The target is the DNA replication/recombination mediator RecO N-terminal domain-containing protein from the Parcubacteria group.

Target sequence: MHNIYNTEGIVLSSFGVGEANKFFHIFTRELGLIQATAQSVRELKSKNRYGLQDFSVSDFSLVRGRDIWRITNVLSQENLFFLFNPTSSFSQDFSEPDFSTAQRVEPLKSPAQKNLKQRKVKLSAIVNIFSLLKQFIHGEEKNEELFDIVFNAIDFLKNNNLKEEELEGFDLLVKMRILNNLGYFNEKSQKEIFLEFFKTDVLNKKSIKKINLIKKEVLREINNSLEDTHLL

Starting minibinder sequence: MTLEEIKKKYREKMSQPMSQAEKAFLYLALMEEAYEFAREQGLDRSKLDKAGFFYADGIPEYLMDDSFPKMIETILDILEEELKKR

In silico complex, binder last:
Amino acid sequence: MHNIYNTEGIVLSSFGVGEANKFFHIFTRELGLIQATAQSVRELKSKNRYGLQDFSVSDFSLVRGRDIWRITNVLSQENLFFLFNPTSSFSQDFSEPDFSTAQRVEPLKSPAQKNLKQRKVKLSAIVNIFSLLKQFIHGEEKNEELFDIVFNAIDFLKNNNLKEEELEGFDLLVKMRILNNLGYFNEKSQKEIFLEFFKTDVLNKKSIKKINLIKKEVLREINNSLEDTHLL
Amino acid sequence: MTLEEIKKKYREKMSQPMSQAEKAFLYLALMEEAYEFAREQGLDRSKLDKAGFFYADGIPEYLMDDSFPKMIETILDILEEELKKR
Repeated sequence: MHNIYNTEGIVLSSFGVGEANKFFHIFTRELGLIQATAQSVRELKSKNRYGLQDFSVSDFSLVRGRDIWRITNVLSQENLFFLFNPTSSFSQDFSEPDFSTAQRVEPLKSPAQKNLKQRKVKLSAIVNIFSLLKQFIHGEEKNEELFDIVFNAIDFLKNNNLKEEELEGFDLLVKMRILNNLGYFNEKSQKEIFLEFFKTDVLNKKSIKKINLIKKEVLREINNSLEDTHLL
Repeated sequence: MTLEEIKKKYREKMSQPMSQAEKAFLYLALMEEAYEFAREQGLDRSKLDKAGFFYADGIPEYLMDDSFPKMIETILDILEEELKKR
């Protein structure tokens, strides 16, 4: 008898082995970071197939195989690449437009041009988060607190635009919280100036400004903690 | 940069294996460089704006391996066509 597990999750990456096999790294609310395969991709409805793309937030139905998870259903919620596209919800026409008749645009930047910088900033932030998760999570243990840290960070990016200096503070604050959750900081050696950032899940521009003021100390603490891990 | 240098740069990068994240960054880099090139050369940018709207709504489909080269080449073709109209 096989139990079906249902969980929300994020596709961090995918990779192939040979011609036929595709595997997914999925960061999930209920199962931690898992590796899964989709053995019947053609049996999924075409819209649900997009829920297996990198950056997809989806609801997964899974069964545990001998040594890997098997995806039995996927329902796409959103793709984080579109996090900040003002038209994404209602633009369903994917037919290729005729570019030969485009109207002349005023010399001021268009909405599409203005959005490019913020999309790059936010995509960089999300890719950094994904890299941290893949690098530092070991095992398939449920860590709902970590899932909430990541989703709070994504939600912040949905609701805020970031200047370059704010991106640095954002990345640092999220990195500290991820590493602290995963046990990379020694509680006995934690300086009081860092405890403010660990005791709350508050993520706003004020907290970003505060961590930027001490970024040298924060970077030093991160480096020391990671070096101690390697000394073992 | 000249148009031929831009074409060479992005076609060389596109010929290498890339993750979806790398493809997304390459697309955004090309759009920025295309707008700067259009500004420097005094080109009409309306076709770049139209492409920007189209790909902003549909990019997960174009990050699939077989569609990505078409997206990049479309942007390069827009620059070439607008440069020839001067």

Every structure and binding effect described here is a computed prediction, and none has been measured.

Q: Is the M31I variant predicted to be a better binder than the starting design?

A: No, it is predicted to be worse. M31, in binder helix 2, rests against target L116, and with isoleucine the complex cannot be modelled reliably. A shorter, branched side chain may fail to reach L116 as methionine does. The starting design remains the template, the best design so far and the basis of the next candidate.

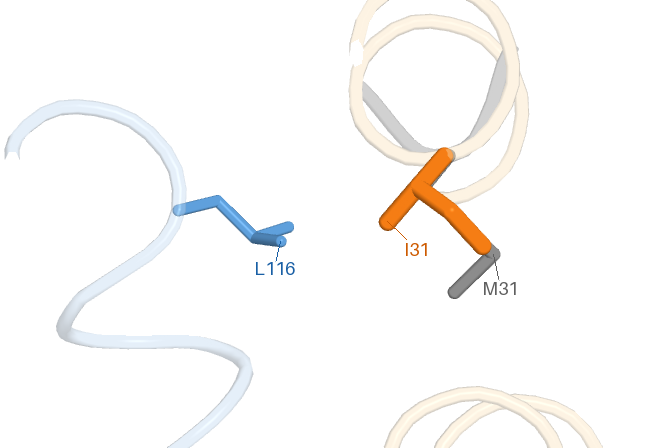
Binder mutation M31I beside target L116, with the old side chain in gray, the new one in orange and the target in blue. These views use one predicted model apiece and draw its polar contacts as dashes; the text follows the consensus of the predictions, so the two can differ.

Q: Is predicted binding to the target lower or higher after D57I?

A: Lower. D57, in binder helix 3, hydrogen-bonds to target N85 and S91. An isoleucine side chain cannot make those bonds, which plausibly explains the loss, although this candidate yields no dependable structure to check. The template keeps D57.

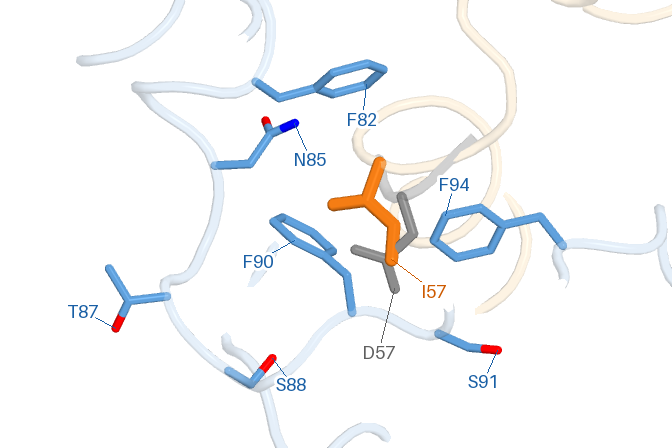
Binder mutation D57I, with target residues including N85, S88 and S91.

Q: If the binder carried A21Y, would its binding be expected to get stronger?

A: No, it would be expected to weaken. The small A21 in binder helix 2 sits against target F55. The tyrosine variant has no trustworthy placement on the target, perhaps because the ring needs more room than the site offers. Alanine stays.

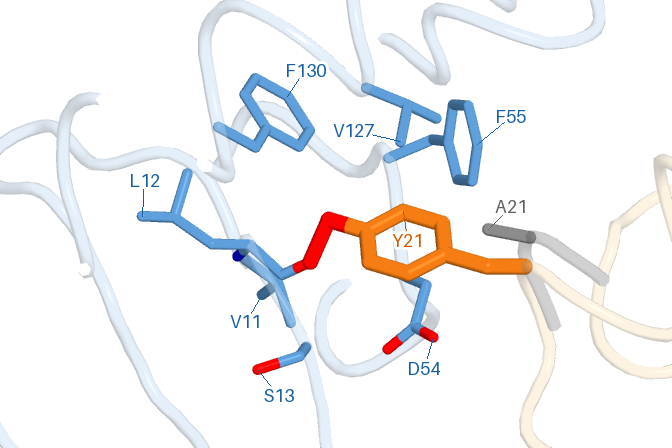
Binder mutation A21Y, with target residues including D54, F55 and V127.

Q: What's the likely effect of F53E?

A: A large predicted gain in binding. F53, in binder helix 3, lies against target P111 and A112, whereas glutamate only grazes them. Elsewhere, binder L63 meets target F81, binder D57 loses its hydrogen bond to target S91, and binder E61 eases away from target Y50. These contacts do not explain so large a gain, though a negative charge may suit a target stretch rich in lysine and arginine. F53E enters the template.

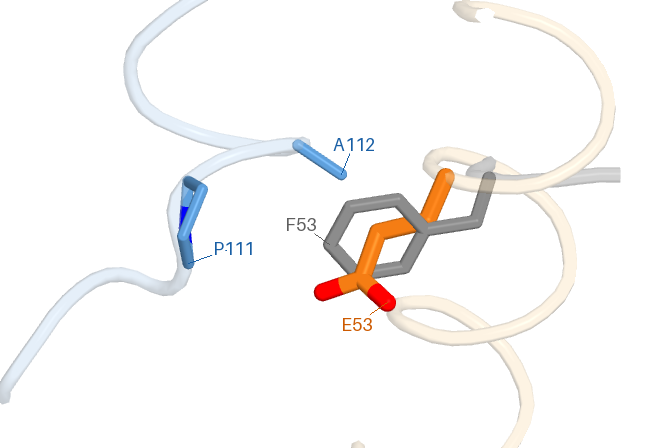
Binder mutation F53E beside target P111 and A112.

Q: Does E61V compromise predicted binding?

A: No, predicted binding is about the same. In the template, E61 of binder helix 3 only brushes target Y50, while valine settles against the ring. The binder shifts, bringing its Y27 and L28 onto target F81, but its R45 loses a hydrogen bond to target Q113 and its L63 leaves F81. Gains and losses may cancel, and the template keeps E61.

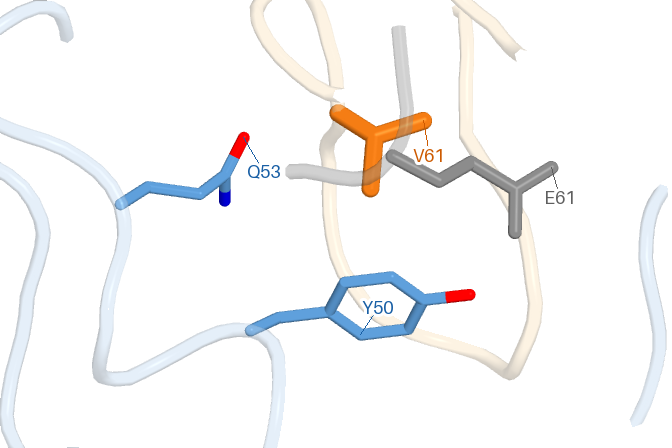
Binder mutation E61V with target Y50 and Q53.

Q: A24W: keep or toss, binding-wise?

A: Toss; predicted binding worsens sharply. A24, in binder helix 2, contacts target F81. Tryptophan does too, but the binder moves, and its L28 gains contact with F81 while its L63 loses it. The likely lesson is that a bulky ring at this close approach pushes the helix out of its preferred position.

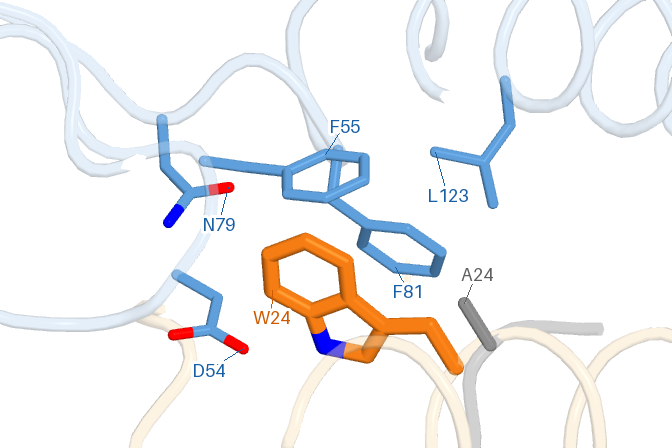
Binder mutation A24W, with target residues including F55, F81 and L123.

Q: Is the A29D variant predicted to be the better binder here?

A: Yes, it is predicted to be better. A29, in binder helix 2, has no lasting contact with the target, but aspartate forms a salt bridge with target K120. Binder Q20 also gains contact with target Q53, and binder E61 with target Y50. The new charge pair probably drives the gain, since it puts an idle position to use. A29D joins F53E in the template.

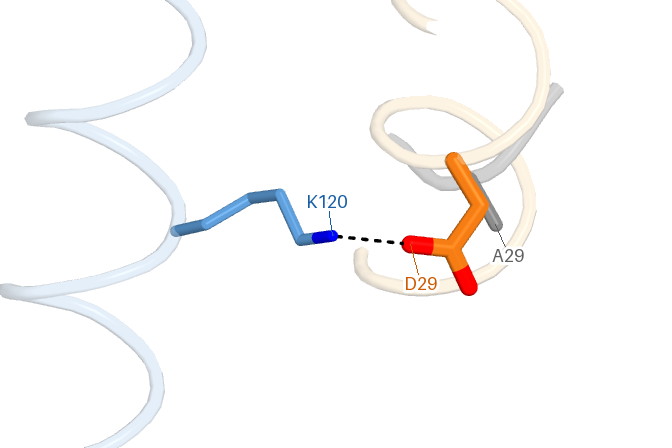
Binder mutation A29D beside target K120.

Q: Is computed binding lower or higher after R45I?

A: Neither; it is computed to be essentially the same. R45, at the start of binder helix 3, hydrogen-bonds to target Q113, which isoleucine scarcely reaches. Binder I59 picks up target F84, while binder E61 loses contact with target Y50. The arginine's hydrogen bond appears dispensable, but the template is unchanged.

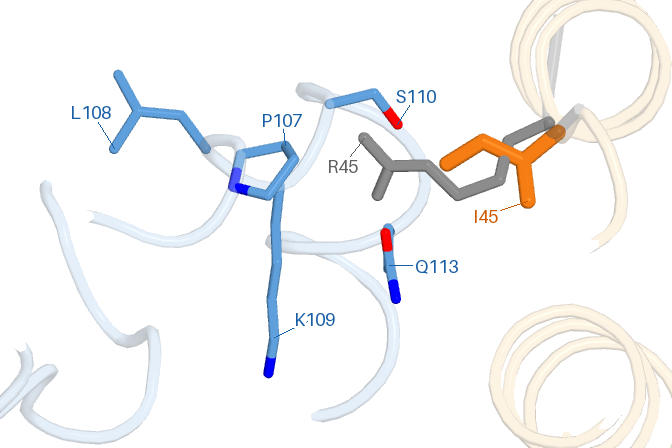
Binder mutation R45I, with target residues including P107, S110 and Q113.

Q: If the binder carried Q20H+Y35I+M64L, would its predicted binding get stronger?

A: No, it is predicted to weaken greatly. In binder helix 2, histidine at position 20 still touches target Q53 and D54, but lacks glutamine's hydrogen bond to the D54 backbone and its contact with target F81. Isoleucine at binder position 35 keeps target Q113 and loses target L116. In a binder loop, M64L gives up faint contacts with target R49 and Q53.

Hydrogen bonds also disappear between binder D49 and target S110, and between the binder's P60 backbone and target Q53. The interface thins in several places, so no single mutation can be blamed, and none is kept.

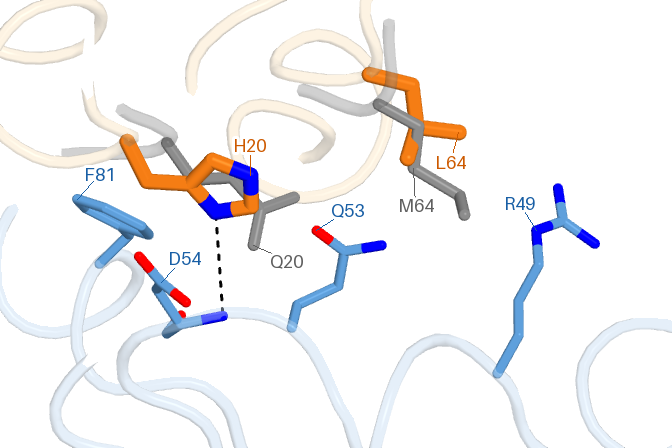
Binder mutations Q20H+M64L with target R49, Q53, D54 and F81.

Q: What's the likely effect of L28W?

A: A large predicted loss in binding. L28, in binder helix 2, nestles against target R119 and K120, whose long side chains offer nonpolar surface below their charged tips. No credible bound arrangement emerges with tryptophan, which may simply be too big. The template retains leucine.

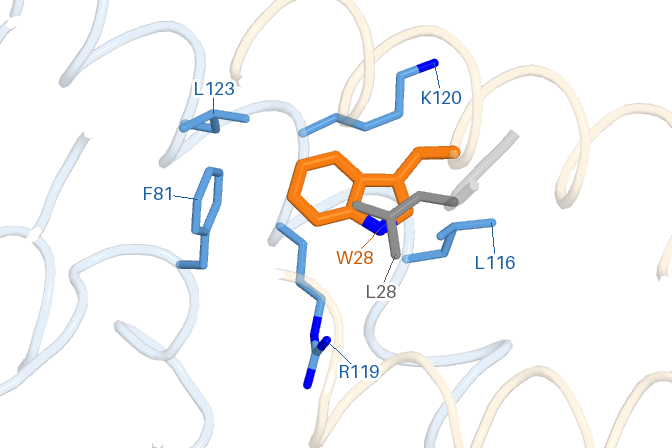
Binder mutation L28W, with target residues including L116, R119 and K120.

Q: Does R45L compromise modelled binding?

A: It doesn't; modelled binding strengthens. Leucine gives up the hydrogen bond from binder R45 to target Q113 and makes no consistent contact of its own. Binder A24 gains target L123, while binder E32 loses packing against target L116 and K120, as does binder E61 against target Y50.

The contacts leave the gain unexplained. Because isoleucine made no real difference here, removing the charge seems insufficient, and leucine's greater preference for helices may matter. R45L is carried forward.

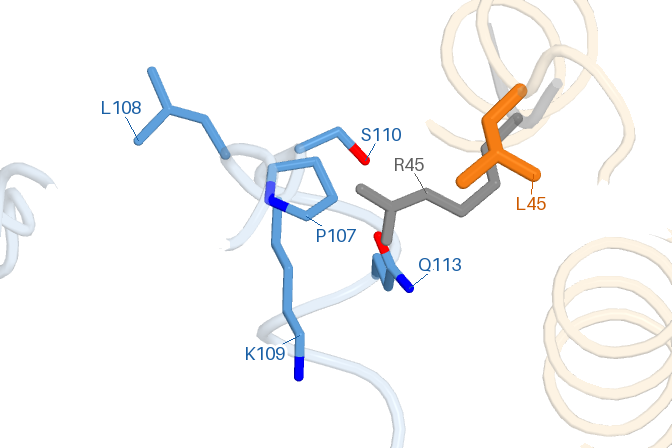
Binder mutation R45L, with target residues including P107, L108 and Q113.

Q: M64T: keep or toss, binding-wise?

A: Toss; predicted binding worsens. In the current template, the binder's loop residue M64 lies across target R49 and Y50, and threonine holds on to neither. Among other changes, binder Q20 swaps its hydrogen bond to target Q53 for one to the backbone of target D54, and binder A24 leaves target L123. Methionine's reach seems useful, in keeping with leucine's earlier failure to make contact from this position.

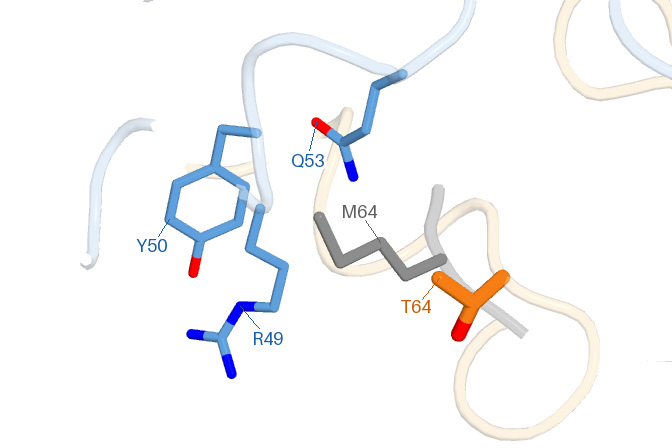
Binder mutation M64T with target R49, Y50 and Q53.

Q: Is the G58Y variant predicted to bind better than the template?

A: No, it is predicted to bind worse. G58, in binder helix 3, just skims target F82. Tyrosine finds no stable partner on the target despite its size, and binder A24 loses target L123. The ring may disturb the fit while adding nothing, so glycine stays.

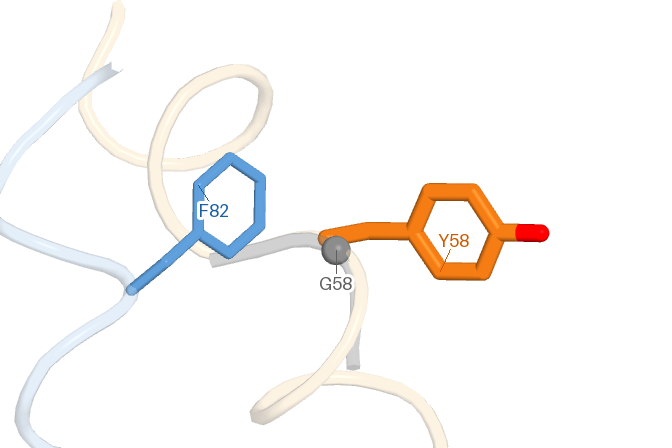
Binder mutation G58Y beside target F82.

Q: Is predicted binding lower or higher after A24M+D49Y+E53F?

A: Much lower. In binder helix 2, methionine at position 24 keeps target F81 but exchanges target L123 for F55. In helix 3, tyrosine at position 49 trades aspartate's hydrogen bond to target S110 for contact with target P107, and phenylalanine at position 53 meets target L108 instead of A112. The binder shifts, and its M31 comes off target L116.

Undoing the favorable F53E and enlarging position 24 are both plausible causes given earlier candidates, but this one cannot separate them. The template stands.

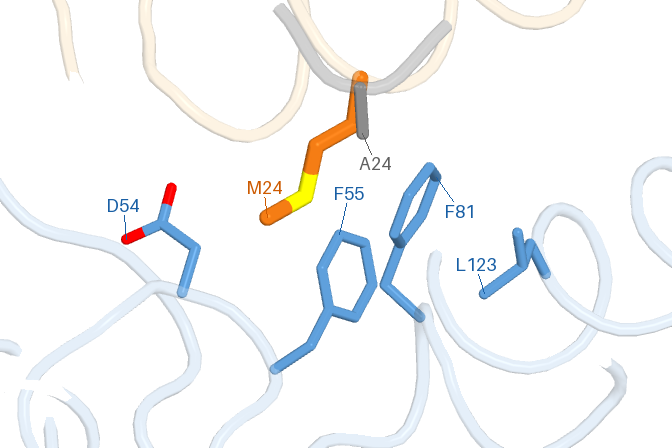
Binder mutation A24M with target D54, F55, F81 and L123.

Q: If the binder carried F25R+D49F+P60S, would its binding be expected to get stronger?

A: Yes, it would be expected to strengthen. In binder helix 2, arginine at position 25 keeps target L123 but loses S124. In helix 3, phenylalanine at position 49 replaces the hydrogen bond to target S110 with broad contact across target P107, S110, A112 and Q113. Serine at position 60 leaves target N79 and F82 for Y50, keeps the backbone hydrogen bond to target Q53 and adds a side-chain bond to it.

The binder also repositions, bringing its A24, Y27 and L28 onto target F82 as its I59 leaves target F81. Wider packing and added hydrogen bonding may both help, but no mutation can take the credit alone. All three are kept.

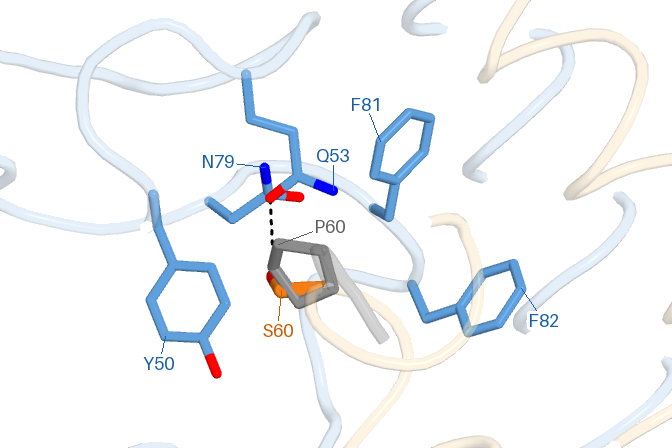
Binder mutation P60S, with target residues including Y50, Q53 and F82.

The best design overall carries F25R+A29D+R45L+D49F+F53E+P60S. It is predicted to bind far better than the starting design, and its interface is modelled with confidence.

Final sequence: MTLEEIKKKYREKMSQPMSQAEKARLYLDLMEEAYEFAREQGLDLSKLFKAGEFYADGISEYLMDDSFPKMIETILDILEEELKKR

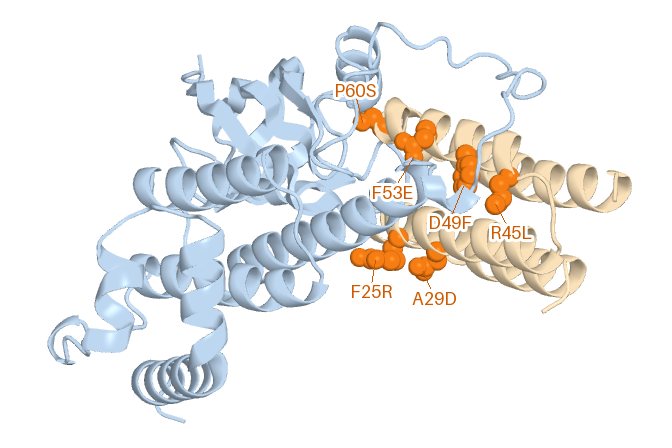
The whole final complex, with the target in pale blue, the binder in pale orange and the side chains that differ from the start as orange spheres.

Along binder helix 2, the predictions favor a closely fitted nonpolar face with acidic residues beside it. Alanines at 21 and 24 fit against target F55, F81 and F82, while binder L28, M31 and Y35 cover the target helix around L116. Binder D29 and E32 pair with target K120, and binder Q20 hydrogen-bonds to target Q53.

Along helix 3, they favor leucine at 45 and especially glutamate at 53. In the final model, the leucine touches target P107, and the glutamate bonds with target N115 and R119. Phenylalanine at 49 and serine at 60 are supported only as a set with arginine at 25. Position 61 tolerates either glutamate or valine, and the loop that follows does best with a long methionine at 64 reaching target R49 and Y50.

The predictions argue against large aromatic side chains at binder positions 21, 24, 28 and 58, phenylalanine at 53, and branched replacements such as isoleucine at 31 or 57 and threonine at 64.